The target was a Cupin 2 conserved barrel domain-containing protein from Pseudomonadota.

Target sequence: MTNWKHIKTNDYDWDYFGDKHGRETSKVRTFYEGNQYIWEADLLPNYVAESHWHPYDIVQIFLEGEFIAEGEGSFYPGDIRWVKAGQSTKEGAGDKGSRFYLIALGGDIPLMWDDLYPLPDDLKESLAKRGNGVGNANINTVPFIPFEDEFGRPTQPVQVICDESPYIVRTKFDPDYEAKDHWHKYDTMYFIMDGEMSFSDEEPIYKKGDIRVVEGGHSYGPEKPGPDGVTFILISNGGPIELNWSDIKDPPKSIN

Starting minibinder sequence: SKKMLDILETIRYEITEFLIRNKKKTKVFNKIEKVYKKTKDKILNGETFDVDELLEELGEKAGLTEEQYEEFRKKAKERLKQFD

Folding the sequences together gives this model.
């Protein structure tokens, strides 16, 4: 068992995914099955999904086309959307379809049709405590702000996409940036959107279209962008993204 | 009958809650949905079903361990007492 996984998305095959009536209305490829599930979905043109919910929080990173969520509007590349577990949505795709990464925090991504699957009491109570069940942000409107290490010192700036569950940032590293060995408390997922990235001497070079999943508590480094830098979206499963330097321990935390 | 349909819906609720709690995969939800639709069609065509046989089939399709199945069966039977 390894503490990290390198996912080259183009190595994965598509499978058809059926709607409520068994009609194959979308293609899906599954990249990761664990504490989080990661799919890519490709919705057919003018697709309409009947009202449904999911048992786990989901995040969408839009890659191509137009995604339409009733009551929320349209979503395009550059948008990031999230939906809390149990929140009902009705959605579809524009006349060119919609393609996106789809991430679930805690389990797989079944479509729970509202008229077939009543919302369990535990999920209903949980959703009511969390407030608004949907959210979104656009990478062109969210400002870059300093990201602080465990001592409150600024590091490379980030765009804070969502700072409550789910926890999502977008980061850009300049070519001369290097982060020494560090770890995060929770499992994290890196979606390489542009450029290249090295996370350690053990791991391969990650390129645009690659995904990295790393277990919480795993120390890695030195972290280096490629010659043209790197841009990635980072999702944390279970809590905030915190930067913990591996060489600063008294005692066990220095070895993670 | 209406009673048989209400019993089926109660069992579907319990297995669904169990699948979520135990983090079952999407393909398991799809298998359970097929069993539900098949059983519902039988009832709508005037047939009946055996509750214990349905619970057993659902446990097998859901890939439940013996302990998981006994928990599921116990909870389902408890809720079904409302129809006695």
């Amino acid at each position: 068992m390894t503490n990290w996984k390198h996912i080259k998305t183009n190595d994965y095959d598509w499978d058809y995914f059926g709607d409520k009536h068994g009609r194959e209305t979308s293609k899906v490829r599954t990249f990761y099955e664990g504490n989080q599930y990661i799919w890519e979905a490709d919705l057919l043109p003018n697709y309409v999904a009947e009202s449904h919910w999911h048992p786990y929080d989901i995040v969408q990173i839009f890659l191509e086309g137009e995604f339409i969520a009733e009551g929320e509007g349209s979503f395009y590349p550059g948008d990031i959307r999230w939906v809390k577990a149990g929140q009902s949505t009705k959605e579809g795709a524009g006349d060119k379809g919609s393609r996106f990464y789809l991430i679930a925090l805690g389990g797989d991504i079944p479509l729970m049709w509202d008229d077939l699957y009543p919302l369990p009491d535990d999920l209903k109570e949980s959703l009511a405590k969390r407030g608004n069940g949907v959210g979104n942000a656009n990478i062109n409107t969210v400002p870059f702000i300093p990201f602080e290490d465990e001592f409150g010192r600024p590091t490379q700036p980030v765009q804070v996409i969502c700072d409550e569950s789910p926890y999502i940032v977008r980061t850009k590293f300049d070519p001369d940036y290097e982060a020494k060995d560090h770890w995060h408390k929770y499992d994290t997922m890196y979606f390489i959107m542009d450029g290249e990235m090295s996370f350690s001497d053990e791991e391969p070079i990650y390129k645009k279209g690659d995904i990295r999943v790393v277990e919480g508590g795993h120390s890695y480094g030195p972290e280096k962008p490629g010659p043209d830098g790197v841009t990635f979206i980072l999702i944390s499963n279970g809590g905030p993204i915190e930067l913990n330097w591996s060489d600063i321990k008294d005692p066990p935390k220095s070895i993670n | 009958s209406k009673k048989m349909l209400d019993i089926l819906e109660t069992i579907r609720y319990e297995i669904t809650e169990f699948l979520i709690r135990n983090k079952k995969k999407t393909k398991v939800f799809n298998k359970i949905e097929k069993v539900y639709k098949k059983t519902k069609d039988k009832i709508l065509n005037g047939e009946t079903f055996d509750v214990d046989e349905l619970l057993e089939e659902l446990g097998e399709k859901a890939g439940l361990t013996e302990e998981q199945y006994e928990e599921f069966r116990k909870k389902a039977k408890e809720r079904l007492k409302q129809f006695d």

Every structure and outcome described here came from a computational prediction, not from a laboratory measurement.

## Variant 1: p.Lys37Leu

Lys37, in the binder's second helix, formed a hydrogen bond to the backbone of target Lys20 in the starting design, which served as the first reference. My read of the prediction for p.Lys37Leu was a large gain in affinity.

The leucine gave up that hydrogen bond and settled against target Leu116, while binder Arg12 picked up a contact with target Tyr117. A hydrogen bond from a flexible lysine is often worth little because water competes for it, so covering a nonpolar target side chain was probably a better use of the position. This variant became the reference.

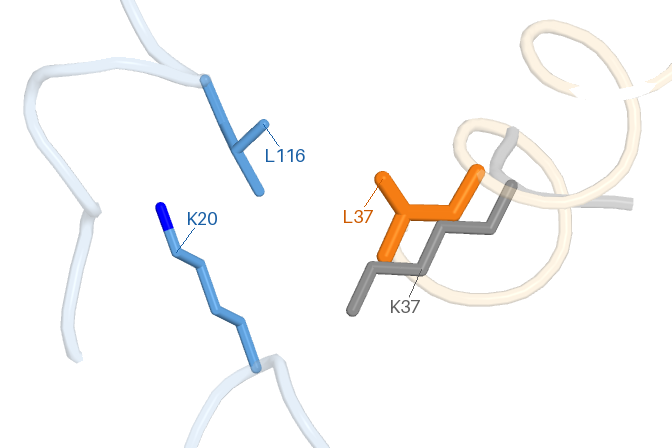
Close-up of p.Lys37Leu, with the old side chain in gray, the new one in orange, and target Lys20 and Leu116 in blue. The close-ups each come from a single predicted structure, whose polar contacts are dashed; the discussion ignores those that don't recur across predictions.

## Variant 2: p.Tyr36Leu

The neighboring binder residue, Tyr36, only grazed target Leu116. The computed verdict on p.Tyr36Leu was greatly improved binding.

Leu36 made equally little contact, so its own interactions did not explain the result. Elsewhere, binder Thr16 came to rest against target Trp53 and Tyr117, and binder Arg12 traded its contact with target Tyr117 for a hydrogen bond to the backbone of target Asp115. Hydrogen bonds were lost between the binder's Ile20 backbone and target Tyr56, and between binder Lys23 and the target's Gly106 backbone. The smaller side chain may have let the helices seat differently. The mutation was kept alongside p.Lys37Leu.

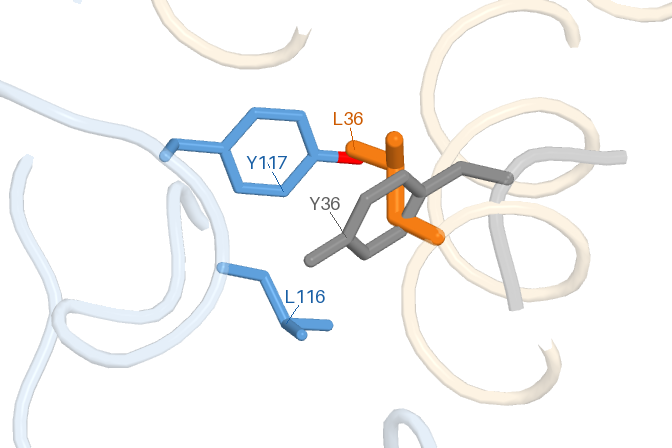
Close-up of p.Tyr36Leu beside target Leu116 and Tyr117.

## Variant 3: p.Tyr13Glu

In the binder's first helix, Tyr13 lay against target Pro118 and Pro120 and hydrogen-bonded to the backbone and side chain of target Asp121. Modeling suggested that, upon p.Tyr13Glu, the binder lost much of its affinity for the target.

The variant could not be placed reliably on the target, leaving no new contacts to inspect. Aromatic rings pair well with prolines, and glutamate probably forfeited that fit while bringing a negative charge toward target Asp121. The reference kept Tyr13.

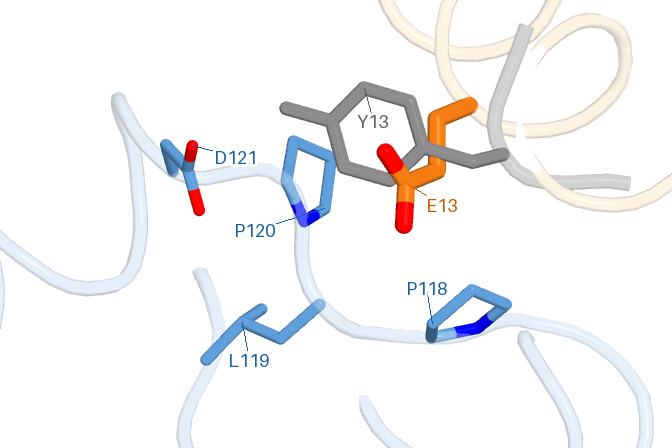
Close-up of p.Tyr13Glu with target Pro118, Leu119, Pro120 and Asp121.

## Variant 4: p.Glu33Leu

Binder Glu33, in the second helix, rested against target Lys20 and Tyr117 and formed hydrogen bonds with target Trp113 and Tyr117. Predicted binding by the p.Glu33Leu variant trailed that of the reference by a wide margin.

The leucine touched target Lys20, Trp113, Leu116 and Tyr117, and its backbone hydrogen-bonded to Tyr117, but the bond to Trp113 was gone. Its shape may have suited this partly polar site too poorly to make up for the lost carboxylate. Touching more neighbors need not mean a better fit, and the mutation was dropped.

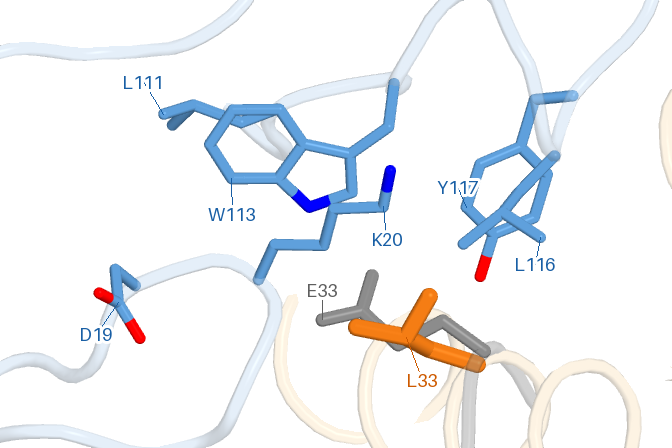
Close-up of p.Glu33Leu among target residues including Lys20, Trp113, Leu116 and Tyr117.

## Variant 5: p.Tyr13Arg

This mutation put a positive charge in place of binder Tyr13, the ring that spanned target Pro118 and Pro120 and bonded to Asp121. For binding to the target, p.Tyr13Arg was predicted to be strongly detrimental.

Arginine formed a salt bridge with target Asp121 but no longer lay against the prolines. Binder Ile20 lost target Pro120 and binder Phe29 lost its packing against target Tyr117, although the Ile20 backbone regained its bond to target Tyr56 and binder Glu33 reached target Leu116. A complementary charge was apparently a poor exchange for the ring, and the reference stood.

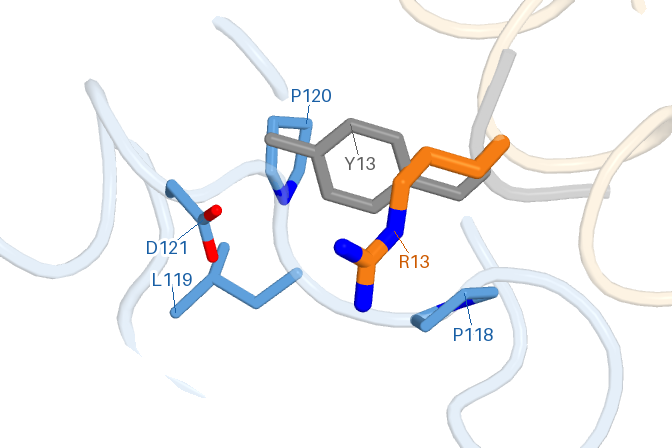
Close-up of p.Tyr13Arg along the target stretch from Pro118 to Asp121.

## Variant 6: p.Ile32Val

Ile32, in the binder's second helix, made only a glancing contact with target Tyr117. When p.Ile32Val was tried, modeled binding held roughly steady.

Valine, shorter by a methyl group, had no consistent contact with the target. Binder Glu33 gained packing against target Trp113 and Leu116, while binder Phe29 lost its packing against target Tyr117. Position 32 was probably too peripheral for such a mild trim to matter. The mutation was not carried forward.

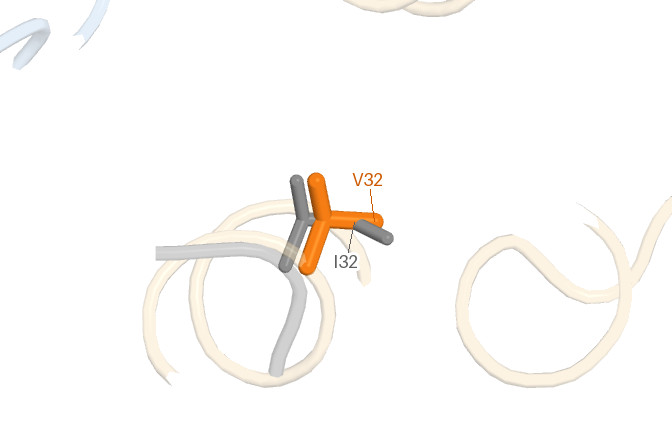
Close-up of p.Ile32Val, with no target residue near enough to be drawn.

## Variant 7: p.Thr16Phe

Thr16, in the binder's first helix, nestled among target Trp53, Tyr117 and Pro120. I read the prediction for p.Thr16Phe as a large loss in affinity.

No trustworthy bound arrangement emerged. A site lined with rings can look inviting for phenylalanine, but the small threonine already reached those rings, so a much larger side chain probably had no room. Thr16 stayed in the reference.

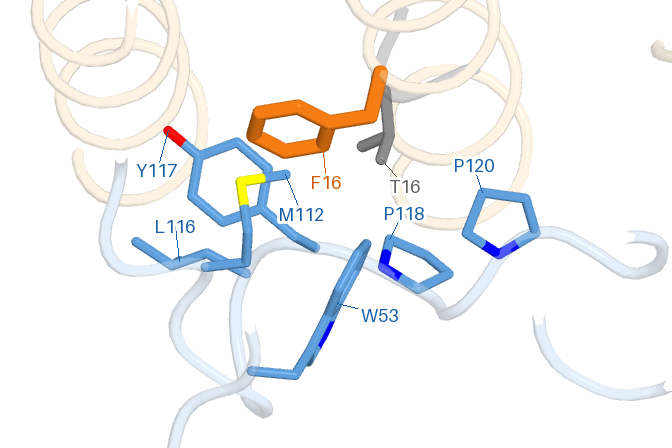
Close-up of p.Thr16Phe, laid onto the reference pose, with target residues including Trp53, Met112, Tyr117 and Pro120.

## Variant 8: p.Tyr13Lys

Here lysine replaced binder Tyr13, the partner of target Pro118, Pro120 and Asp121. The verdict on p.Tyr13Lys was sharply reduced binding in the model.

Lysine kept only the contact with target Pro118, while binder Glu17 gained one with target Pro120. Since glutamate, arginine and lysine all fared badly, the sign of the charge was unlikely to be the main issue. The site more plausibly favored tyrosine's combination of a flat ring and a hydrogen-bonding tip. The reference was unchanged.

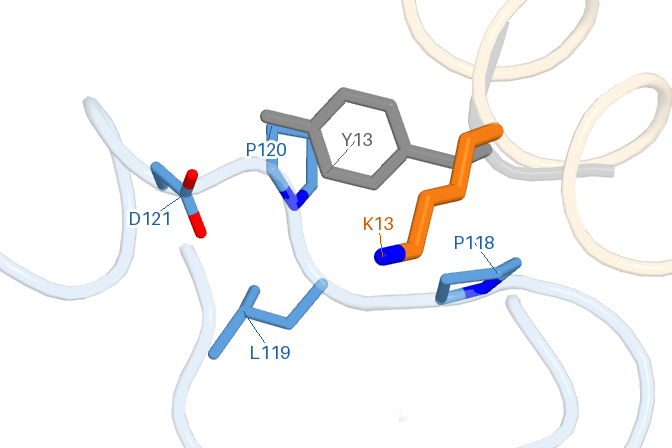
Close-up of p.Tyr13Lys next to target Pro118, Leu119, Pro120 and Asp121.

## Variant 9: p.Glu17His

Binder Glu17, in the first helix, just brushed target Pro120, and in the starting design it had sat near the like-charged target Asp122. Modeling suggested that p.Glu17His cost the binder a great deal of affinity.

Histidine made only faint contact with target Pro120 and Asp122, and the contacts did not account for the loss. One possibility was that glutamate, generally the better helix former, helped stabilize the binder itself. The mutation was set aside.

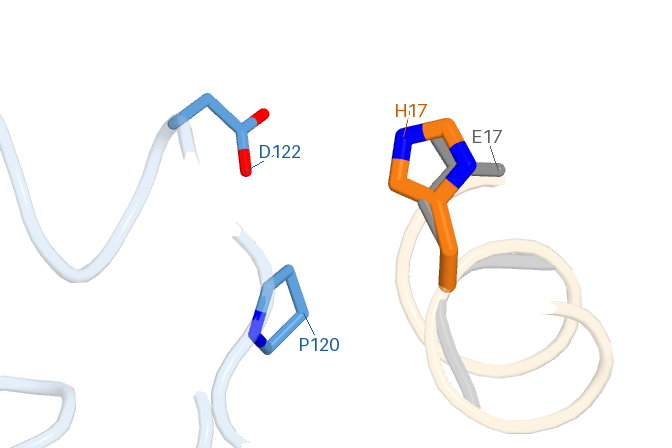
Close-up of p.Glu17His near target Pro120 and Asp122.

## Variant 10: p.Ile20Glu

Toward the end of the binder's first helix, Ile20 covered target Trp53, Pro55 and Pro120. Computed binding by the p.Ile20Glu variant fell far short of that of the reference.

The prediction did not settle on a dependable complex. Burying a carboxylate against this nonpolar patch would strip away its water with little compensation, which likely explained the result. The reference retained Ile20.

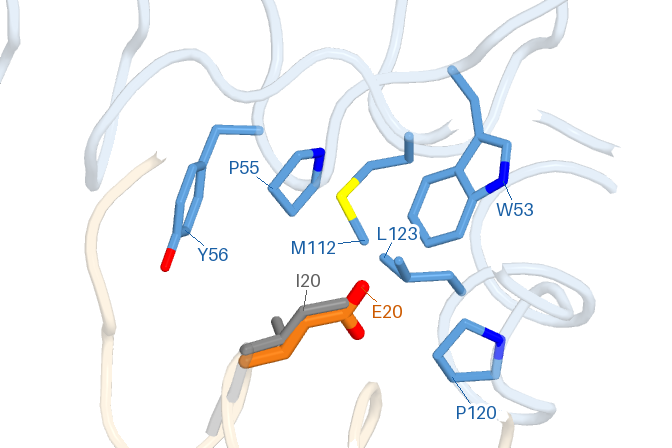
Close-up of p.Ile20Glu, superimposed on the reference pose, with target residues including Trp53, Pro55, Tyr56 and Pro120.

## Variant 11: p.Thr16Tyr

Tyrosine took the place of binder Thr16 in its niche between target Trp53, Tyr117 and Pro120. For binding to the target, p.Thr16Tyr was modeled as highly detrimental.

As with phenylalanine, the binder's position on the target was left uncertain. Retaining a hydroxyl group did not help, which pointed to the ring's bulk as the likely problem. This mutation was also discarded.

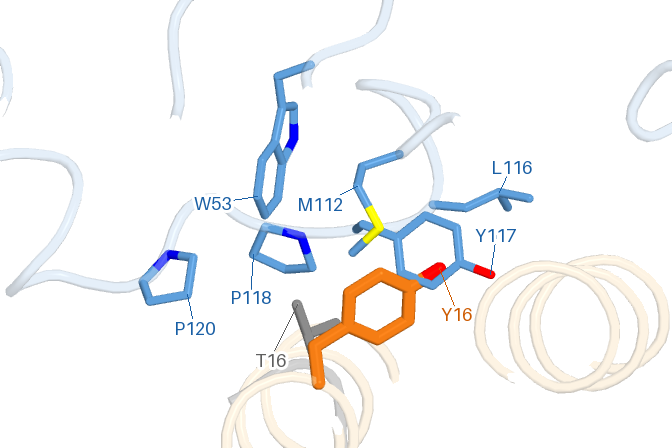
Close-up of p.Thr16Tyr, overlaid on the reference pose, with target residues including Trp53, Met112, Tyr117 and Pro120.

## Variant 12: p.Arg12Ser

Arg12, in the binder's first helix, hydrogen-bonded to the backbone of target Asp115 and Leu116 and leaned on target Leu116 and Pro118. When p.Arg12Ser was tried, predicted binding to the target rose.

Serine retained only the contact with target Pro118. Binder Glu33, however, gained a hydrogen bond to the backbone of target Lys20 and packing against target Trp113, while binder Phe29 lost its packing against target Tyr117. Holding a long, flexible arginine in place may have cost more than its bonds returned, or removing it may have let the second helix sit better. The mutation joined p.Tyr36Leu and p.Lys37Leu in the reference.

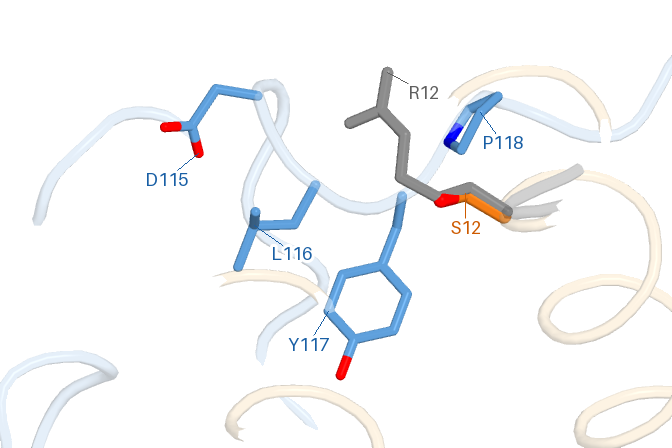
Close-up of p.Arg12Ser with target Asp115, Leu116, Tyr117 and Pro118.

## Variant 13: p.Glu33Val

In the updated reference, binder Glu33 lay against target Lys20, Trp113 and Tyr117. It hydrogen-bonded to the Lys20 backbone, to Trp113 and, through its own backbone, to Tyr117. My read on p.Glu33Val was no real difference in predicted affinity.

Valine kept the packing without the hydrogen bonds. In addition, binder Phe29 and Ile32 closed against target Tyr117, and binder Leu36 against target Leu116. The compact valine may have allowed compensating contacts that the longer leucine did not, although leucine had been tested with Arg12 still present, so the comparison was imperfect. Glu33 remained in the reference.

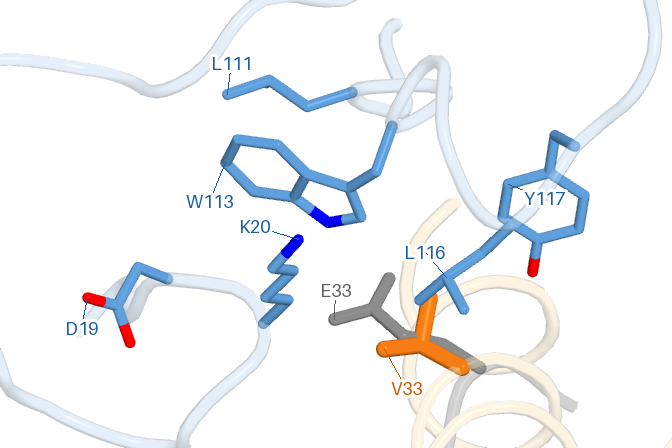
Close-up of p.Glu33Val among target residues including Lys20, Trp113, Leu116 and Tyr117.

## Variant 14: p.Ile20Phe

This mutation enlarged binder Ile20, which sat on target Trp53, Pro55 and Pro120, while keeping it nonpolar. The modeled verdict on p.Ile20Phe was much weaker binding.

Phenylalanine kept the prolines and reached target Leu123 but lost Trp53. Binder Lys25 lost its salt bridge to the target's Glu33, and binder Thr26 came away from target Phe17 and Trp39. Binder Glu17 also approached the like-charged target Asp122, while binder Phe29 regained packing against target Tyr117. The ring probably levered the neighboring part of the binder out of position, suggesting that shape mattered here as well as nonpolar character. The mutation was not kept.

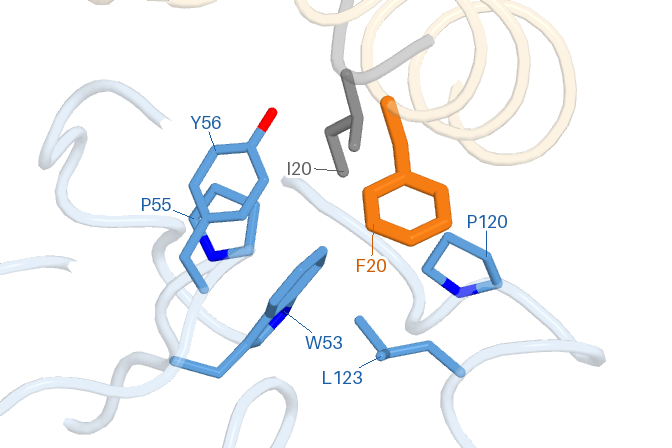
Close-up of p.Ile20Phe with target Trp53, Pro55, Tyr56, Pro120 and Leu123.

## Variant 15: p.Thr16Met

A flexible methionine replaced binder Thr16 against target Trp53, Tyr117 and Pro120. Modeling suggested that, upon p.Thr16Met, affinity for the target fell steeply.

Methionine preserved those contacts and added target Met112. Binder Glu9 reached target Pro118, and the binder's Ile20 backbone bonded to target Tyr56. However, binder Ser12 lost target Pro118, binder Tyr13 lost its packing and side-chain hydrogen bond with target Asp121, and binder Glu17 neared target Asp122. As with the aromatic replacements, extra volume probably displaced the first helix. The reference kept its threonine.

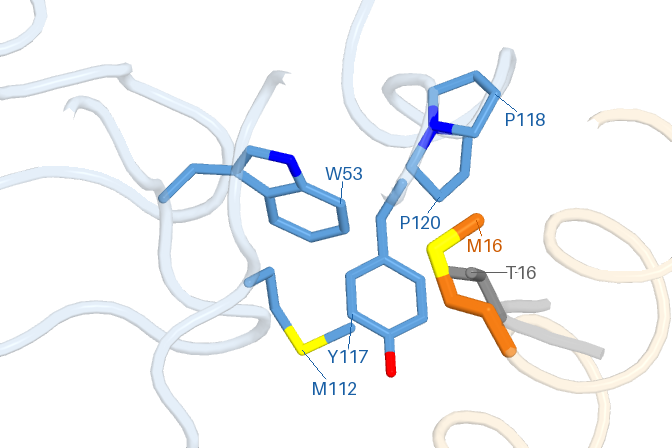
Close-up of p.Thr16Met with target Trp53, Met112, Tyr117, Pro118 and Pro120.

## The final design and what the predictions favored

The best design of the series carried p.Arg12Ser, p.Tyr36Leu and p.Lys37Leu. It was predicted to bind far better than the starting design, and its interface was modeled with confidence.

Final sequence: SKKMLDILETISYEITEFLIRNKKKTKVFNKIEKVLLKTKDKILNGETFDVDELLEELGEKAGLTEEQYEEFRKKAKERLKQFD

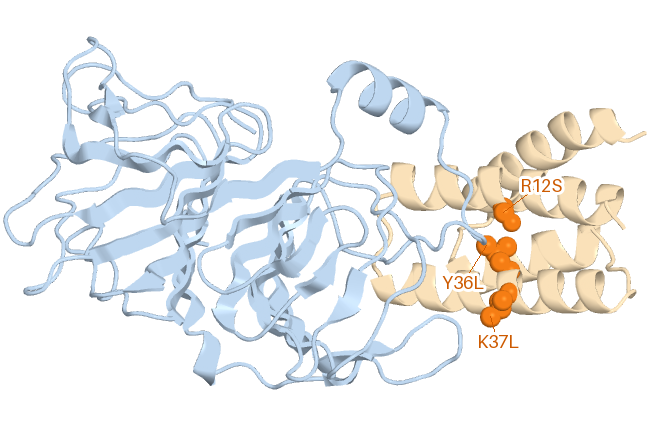
The whole final complex, with the target in pale blue, the binder in pale orange, and the side chains from p.Arg12Ser, p.Tyr36Leu and p.Lys37Leu as orange spheres.

The predictions favored a binder that followed the target loop from Asp108 to Pro120 and covered the nearby Trp53 and Pro55. On the binder's first helix, that meant tyrosine at position 13 for target Pro118, Pro120 and Asp121, a small threonine at 16 between target Trp53 and Tyr117, and a branched, nonpolar isoleucine at 20. Serine was preferred to arginine at 12, and glutamate to histidine at 17.

On the second helix, the predictions favored leucine at 37 against target Leu116, and leucine over tyrosine at 36. Position 33 accepted either a hydrogen-bonding glutamate or a compact valine. Other parts of the final interface were never varied, so their preferences remained untested: binder Lys25 and Lys40 formed salt bridges with target Glu33 and Asp115, respectively, binder Thr26 hydrogen-bonded to target Asp108 and Ile109, and binder Phe29 rested on target Pro110 and Met112.

The changes to avoid, according to the predictions, were charged replacements at binder position 13, added bulk at 16, glutamate or phenylalanine at 20, and leucine at 33.